# Design review: a minibinder against a bacterial FHA domain-containing protein

The starting design was a helical minibinder of 90 residues, modelled against a bacterial FHA domain-containing protein on a surface made mostly of loops.

Target sequence: MMDEGPLNEAQSVNAAKSSSRRIGRFVIEIMNGPEDGRIIECREFPITIGRASDNIVHLPYDHLISRHHATIEREGDSLTLTDLKSTNGTFFREHKVQGQVAIDLNKLLRVGATLLTVRLRSVKG

Starting binder sequence: MNKFSKLLFGGGEKDAEKFLQEKLAEIVKSGKASDEIVKAVFKKIGLDPSFLDQFSKYIRDRFEDVSDEELPVLIFNFLYTFYNLYKQLQ

The predicted pose of the binder on its target:
């Protein structure tokens, strides 16, 4: 049984490449589950999250996550978490995201059963 | 083997394990839990309700600024992920 309707192909992923920022290095840290402690370097926005292999944050072991579940975009100094009409919802600090919400670094996000944080890693200089 | 691993893997009947999986998945999907729900789940799987304090301390020590509203859902999310990890090792 399909649990999600995919967005029309990968257009949302491709559109986000034009807005990339490279001032610092953003990373996603996985905070629980079999990949607890894994760091994913994110070089461009949007950061795509889902069970399908074309996501930047690829979570194939989470059976509660949609193939294309959520994205994180950067707009100026803000980060915005968008739920892509996922089957089980996207949560920020355990509040369900209605469409999209502004988020903070180092706070818990949840997609399916997977907990994540967005961190800004120091770069030399 | 720590207390949590023993209670999740070694202390349950097969019916308790199924109940835990279903209830935890339900709570993870809804993003809602209350102290009453937490205590009922702990009782069903044979976990002493005093472990609620121990789970709470573990989560607050690991993560900064966990609100009281977040905490019950995070407890269940960790129990759910521990249970699924245990099943993968079977």
């Amino acid at each position: 049984m399909m649990d999600e309707g995919p967005l029309n192909e990968a257009q949302s992923v491709n559109a986000a490449k034009s807005s990339s920022r490279r001032i610092g290095r953003f990373v996603i840290e996985i905070m629980n589950g079999p990949e607890d402690g894994r760091i994913i370097e994110c070089r461009e926005f949007p950061i795509t999250i889902g069970r399908a292999s074309d996501n930047i944050v690829h979570l194939p072991y989470d059976h509660l996550i949609s193939r294309h579940h959520a994205t994180i975009e950067r707009e100026g100094d803000s980060l915005t978490l968008t739920d892509l009409k996922s089957t089980n919802g996207t949560f920020f600090r355990e509040h369900k995201v209605q469409g999209q919400v502004a988020i903070d670094l180092n706070k818990l996000l949840r997609v399916g059963a997977t907990l994540l944080t967005v961190r800004l890693r120091s770069v030399k200089g | 083997m720590n207390k949590f691993s023993k209670l999740l893997f070694g202390g349950g009947e097969k019916d308790a394990e199924k109940f835990l999986q279903e209830k935890l998945a339900e709570i993870v999907k809804s993003g809602k839990a209350s102290d009453e729900i937490v205590k009922a789940v702990f009782k069903k799987i044979g976990l002493d309700p005093s472990f609620l304090d121990q789970f709470s301390k573990y989560i607050r020590d690991r993560f900064e600024d966990v609100s009281d509203e977040e905490l019950p859902v995070l407890i269940f999310n960790f129990l759910y992920t521990f249970y699924n990890l245990y099943k993968q090792l079977q």

The binder's helix 5 supplied much of the interface. Its Leu74, Phe78 and Tyr80 lay across a nonpolar patch of target Leu108, Leu115, Ala113 and Leu64, with binder Glu70, Val73 and Asn77 also in contact. From helix 2, Val28 and Lys29 met the same target Leu64. Binder Arg62, Phe63 and Asp65, in helix 4 and the following loop, added packing and salt bridges.

Each step made one change to the parent, the best design up to that point. All structures and outcomes here are computed predictions, and none has been tested experimentally.

## 1. Phe63→Lys

Binder Phe63, in the loop before helix 5, rested against target Met31 and Leu108. When lysine was introduced, the prediction was much looser binding, and the parent was kept.

The altered binder could not be placed reliably, so its contacts were unknown. The ring probably covered a nonpolar spot that a flexible, charged side chain suited poorly.

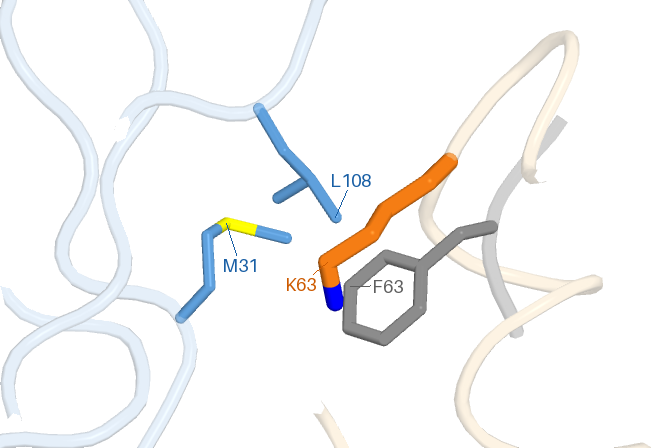
Binder Phe63→Lys beside target Met31 and Leu108, with the old side chain in gray, the new one in orange and target residues in blue. The close-ups each come from a single predicted structure, whose polar contacts are dashed; the text counts only contacts that most of the models share.

## 2. Val28→Leu

Val28, in the binder's helix 2, touched target Leu64 and Ala113 and made a backbone hydrogen bond to target Arg110. The change to leucine greatly increased predicted affinity, and this design became the parent.

Leu28 kept the hydrogen bond and the Leu64 contact, and it packed against Arg110 in place of Ala113. Binder Phe63 also reached target Leu115. The longer side chain probably filled space that valine had left open, without disturbing the backbone interaction.

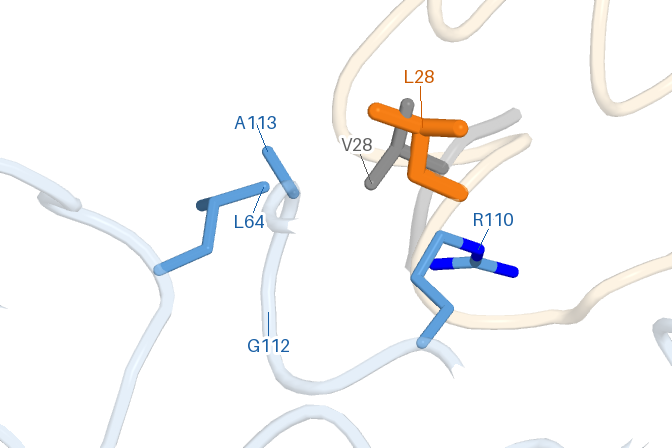
Binder Val28→Leu with target Leu64, Arg110, Gly112 and Ala113.

## 3. Gly31→Asp

Binder Gly31, in the loop after helix 2, only grazed target Phe91, Glu94 and Arg110. In the model, the change to aspartate seemed to hurt badly, and it was dropped.

Asp31 made only faint contact with target Phe91, Glu94 and Lys96, which did not explain so large a loss. The carboxylate may have been repelled by Glu94, or the loop may have needed a backbone shape that glycine adopts more easily.

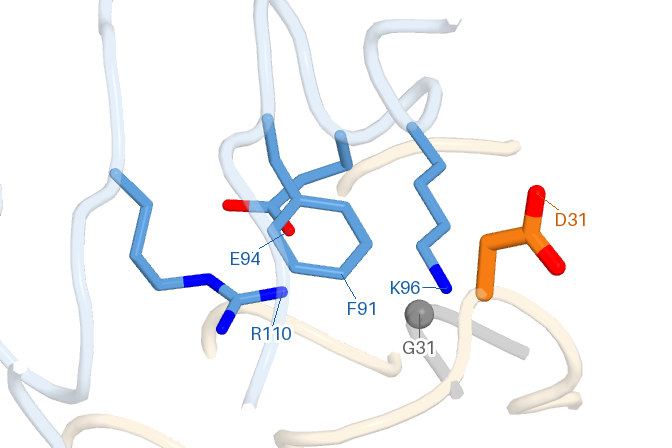
Binder Gly31→Asp with target Phe91, Glu94, Lys96 and Arg110.

## 4. Asn77→Ala

Asn77, in the binder's helix 5, formed a hydrogen bond to the backbone of target Ala113. Following its replacement by alanine, the complex was predicted to be more stable. Ala77 was carried forward alongside Leu28.

Alanine gave up that bond and sat against target Leu115. Binder Leu28 and Thr81 both gained contact with target Ala113, and Thr81 also with target Gly33, while binder Phe63 lost Leu115. A small, helix-favoring residue probably let the surrounding surfaces settle together, outweighing the lost hydrogen bond.

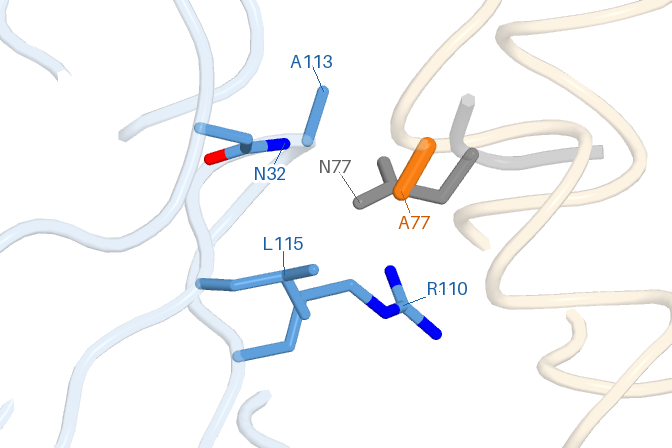
Binder Asn77→Ala with target Asn32, Arg110, Ala113 and Leu115.

## 5. Tyr80→Ser

Binder Tyr80, a turn further along helix 5, lay against target Leu64 and Ala113. Predicted affinity after the change to serine was essentially unchanged, and the parent stayed.

Ser80 merely brushed Ala113. The ring's packing was apparently dispensable, perhaps because binder Leu28 touched the same target residues.

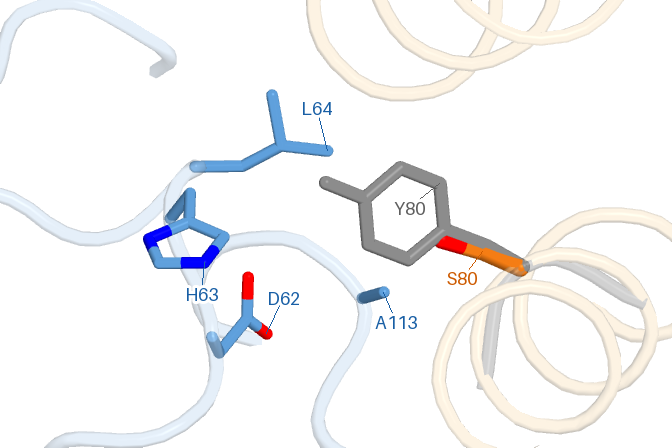
Binder Tyr80→Ser with target Asp62, His63, Leu64 and Ala113.

## 6. Val73→Asn

Val73, in the binder's helix 5, leaned on target Glu94. With asparagine introduced, modelled binding held about steady, and the change was not adopted.

Asn73 still met Glu94. Elsewhere, binder Leu85 gained contact with target Pro34, and binder Leu28 lost target Leu64. A position facing a charged residue could plausibly accept a polar side chain as readily as a nonpolar one of similar size.

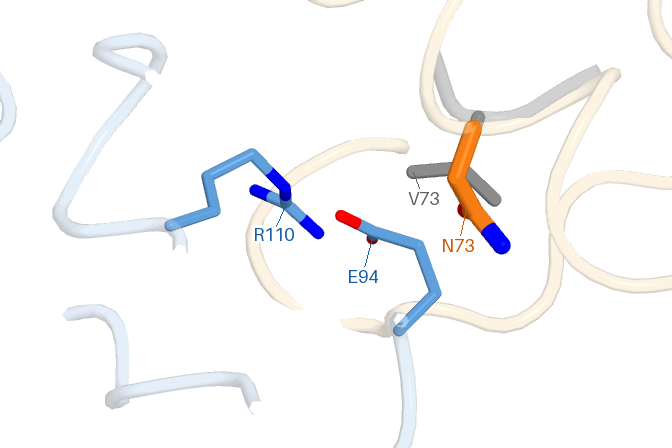
Binder Val73→Asn with target Glu94 and Arg110.

## 7. Glu70→Trp

Binder Glu70, early in helix 5, packed against target Arg93 and Glu94 and formed a salt bridge with Arg93. The change to tryptophan did not appreciably alter computed affinity, so the parent was retained.

Trp70 lost the salt bridge but touched both residues and reached target Leu108. Binder Lys29 gained a backbone hydrogen bond to target Lys96, and binder Ala77 met target Ala113. Against that, binder Asp65 lost its salt bridge with target Lys107, and binder Leu28 and Val73 lost some packing. The gains and losses may have cancelled.

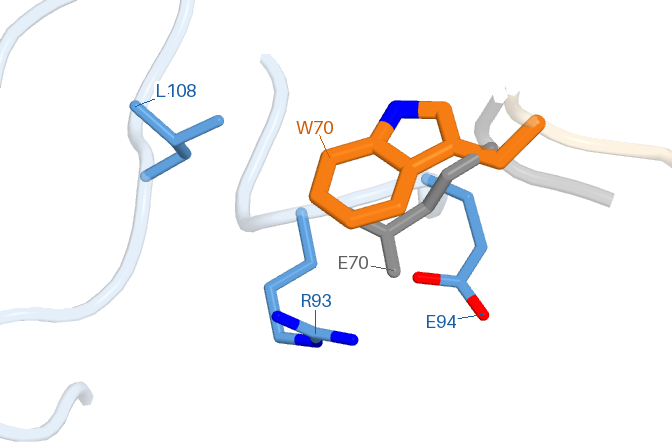
Binder Glu70→Trp with target Arg93, Glu94 and Leu108.

## 8. Ala77→Ile

In the parent, Ala77 sat against target Leu115. The change to isoleucine seemed to hurt predicted binding, and alanine stayed.

Ile77 touched target Arg110 as well as Leu115, but binder Leu74 lost target Glu94 and binder Thr81 lost target Ala113. The added bulk probably held the neighboring turns of helix 5 away from the surface.

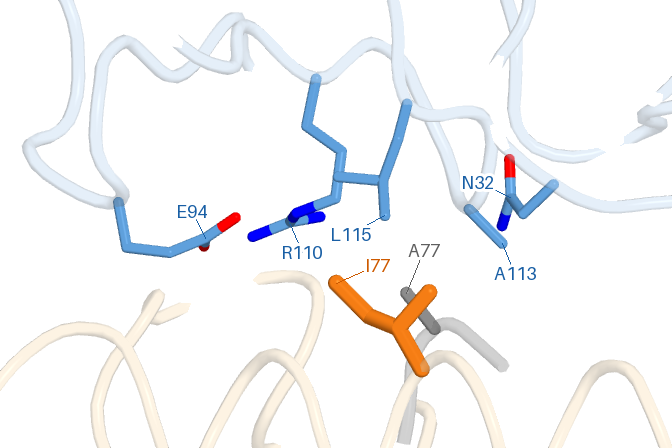
Binder Ala77→Ile with target Asn32, Glu94, Arg110, Ala113 and Leu115.

## 9. Leu85→Tyr

Binder Leu85, late in helix 5, had no consistent contact with the target. Following the change to tyrosine, the modelled complex was about equally stable, and the parent stood.

Tyr85 reached target Pro34. Aromatic rings often pack well on proline, but this contact was probably too peripheral to matter much.

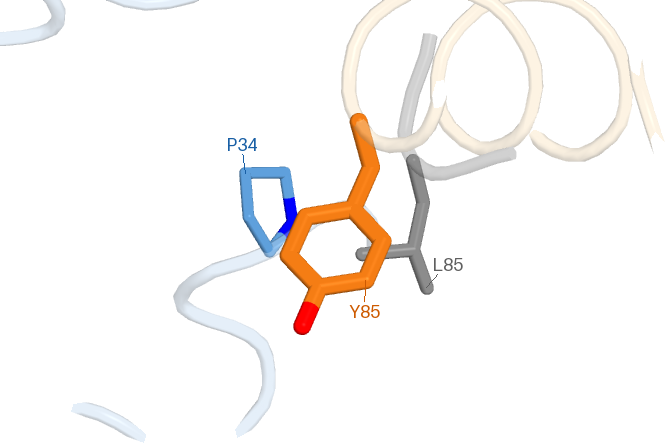
Binder Leu85→Tyr with target Pro34.

## 10. Leu74→Glu

Leu74, in the binder's helix 5, was nestled against target Glu94, Leu108 and Leu115. Predicted affinity after the change to glutamate was sharply reduced, and the change was discarded.

The binder took up a different pose, in which Glu74 formed salt bridges with target Arg93 and Lys107. Burying a charge against leucines is costly, which likely disfavored the original arrangement, and the new ion pairs evidently did not compensate.

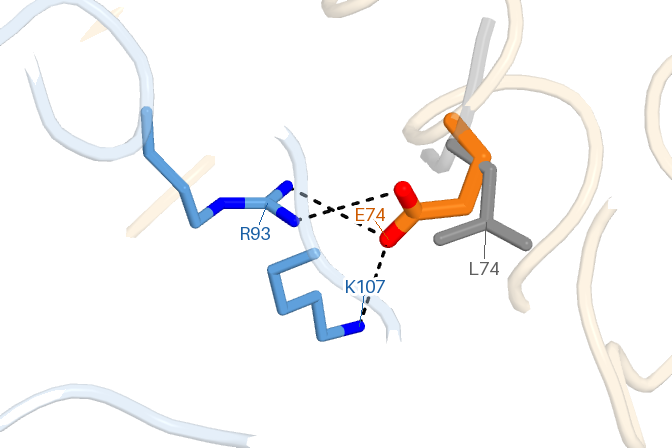
Binder Leu74→Glu with target Arg93 and Lys107, the old binder laid onto the new pose.

## 11. Leu85→Phe

This step returned to binder Leu85, which lacked a stable partner on the target. Introducing phenylalanine left predicted binding about level, and leucine was kept.

Phe85 rested on target Pro34, as tyrosine had. Hydrogen bonds also appeared from binder Thr81 and the backbone of binder Ala77 to target Asn32, and from Thr81 to the backbone of target Gly33. The contacts did not explain the lack of benefit, though such bonds may only replace ones made with water.

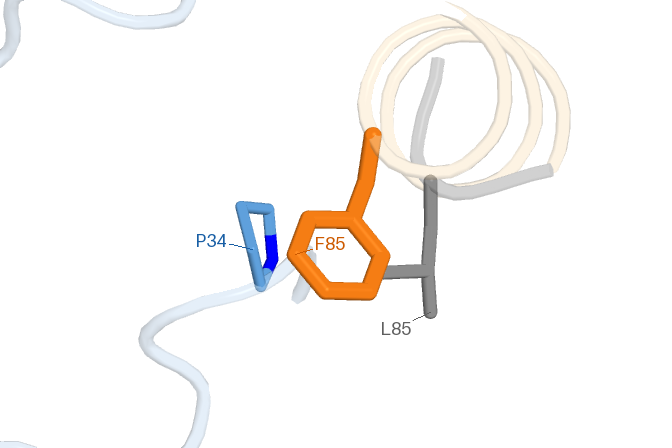
Binder Leu85→Phe with target Pro34.

## 12. Gln88→Ala

Gln88, near the binder's C-terminus in helix 5, made only glancing contact with target Pro34 and Tyr61. Shortening it to alanine did not noticeably alter expected affinity, and the parent remained.

Ala88 had no lasting contact with the target, suggesting that the position lay outside the working interface.

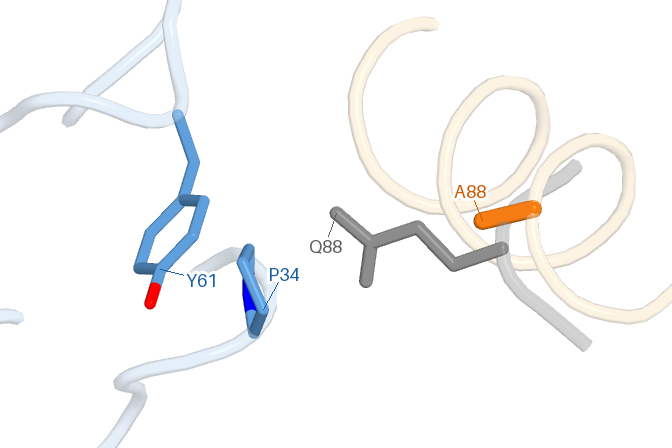
Binder Gln88→Ala with target Pro34 and Tyr61.

## 13. Ala77→Leu

Binder Ala77, in contact with target Leu115, was next replaced by leucine. The change seemed to weaken modelled binding and was not kept.

Leu77 touched target Ala113 and Leu115, and binder Glu69 gained a hydrogen bond to target His95. However, binder Leu28 and Tyr80 both lost target Leu64, and binder Leu74 lost target Glu94. Leucine suits helices well, so its resemblance to isoleucine in outcome pointed to size as the likely problem.

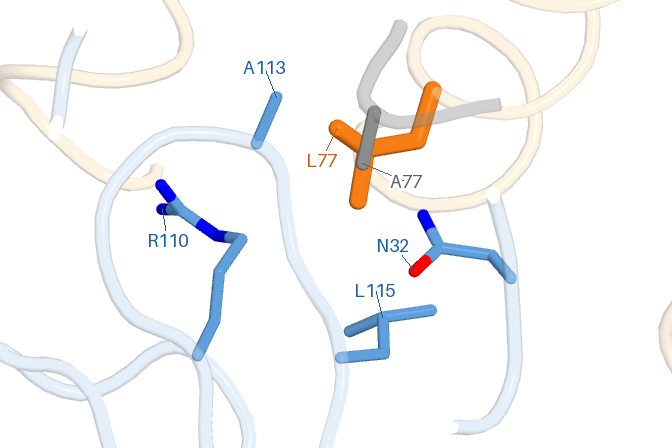
Binder Ala77→Leu with target Asn32, Arg110, Ala113 and Leu115.

## 14. Ala77→Phe

Here phenylalanine took the place of binder Ala77 beside target Leu115. Following the change, the complex was predicted to be far less stable, and the parent was kept.

Phe77 lay against target Arg110 and Ala113. Binder Leu28 lost its packing with target Leu64 and Arg110, along with its backbone hydrogen bond, although binder Leu85 gained target Pro34. The ring appeared to crowd helix 2 away from its site, consistent with there being little room at position 77.

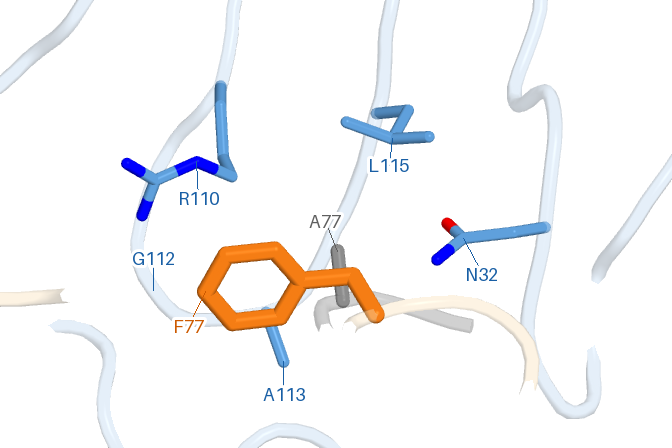
Binder Ala77→Phe with target Asn32, Arg110, Gly112, Ala113 and Leu115.

## 15. Ser30→Ala

Ser30, at the end of the binder's helix 2, scarcely reached target Phe91. Computed affinity after the change to alanine was about the same, and serine stayed.

Ala30 made similarly faint contact with Phe91, so the hydroxyl probably contributed little.

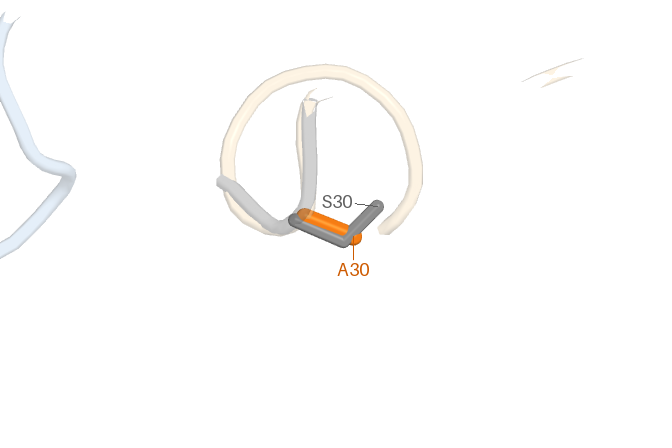
Binder Ser30→Ala, with no target residue near enough to be drawn.

## 16. Glu70→Tyr

Binder Glu70 lay against target Arg93 and Glu94, pairing its charge with the arginine. When tyrosine was introduced, predicted binding stayed roughly constant, and the change was not carried forward.

Tyr70 kept the packing and formed hydrogen bonds to target Arg110 and the Arg93 backbone. Binder Phe63, Ser67 and Ala77 gained contacts with target Leu115, Glu94 and Ala113, respectively. Meanwhile, binder Asp65 lost its backbone hydrogen bond to Arg93, and binder Leu28 and Val73 lost some packing. As with tryptophan, the ring seemed to trade one set of interactions for another of similar worth.

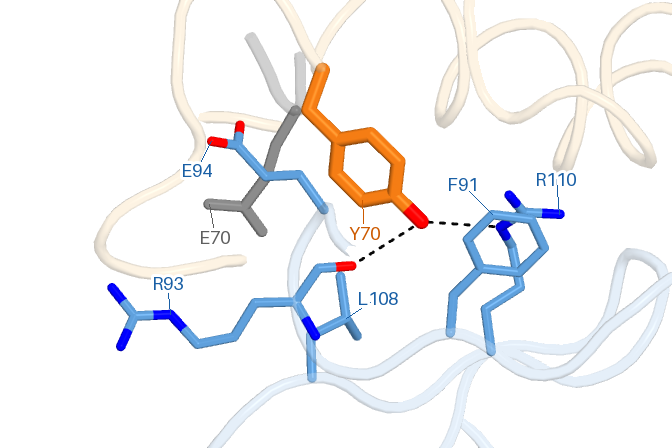
Binder Glu70→Tyr with target Phe91, Arg93, Glu94, Leu108 and Arg110.

## The final design and what the target wants

The best design carried Val28→Leu and Asn77→Ala. It was predicted to be far better than the start, and its interface was modelled with confidence.

Final binder sequence: MNKFSKLLFGGGEKDAEKFLQEKLAEILKSGKASDEIVKAVFKKIGLDPSFLDQFSKYIRDRFEDVSDEELPVLIFAFLYTFYNLYKQLQ

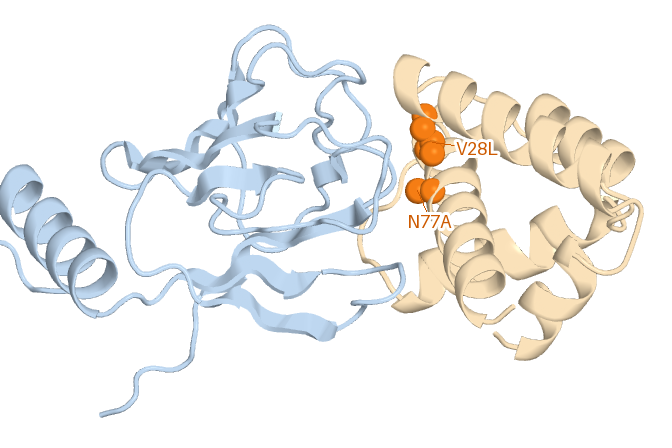
The whole final complex, with the target in pale blue, the binder in pale orange and the changed side chains, Leu28 and Ala77, as orange spheres.

The predictions favored close nonpolar coverage of target Met31, Leu64, Leu108, Ala113 and Leu115. On the binder, that meant Phe63 and Leu74 as hydrophobic anchors, and leucine over valine at 28, where it packed against target Arg110 while keeping its backbone hydrogen bond. Position 77 did best when small: alanine surpassed asparagine, isoleucine and leucine, and far surpassed phenylalanine. Binder Phe78 remained in contact, and the salt bridges from binder Arg62 and Asp65 to target Asp36 and Lys107 persisted, but these positions were never varied.

The predictions went strongly against lysine at binder position 63, glutamate at 74 and aspartate in place of Gly31, so they favored keeping charge off the anchors and glycine in that loop. Binder positions 30, 70, 73, 80, 85 and 88 tolerated the changes tried without clear gain. Added contacts there counted for less in the models than side chains of well-matched size at 28 and 77.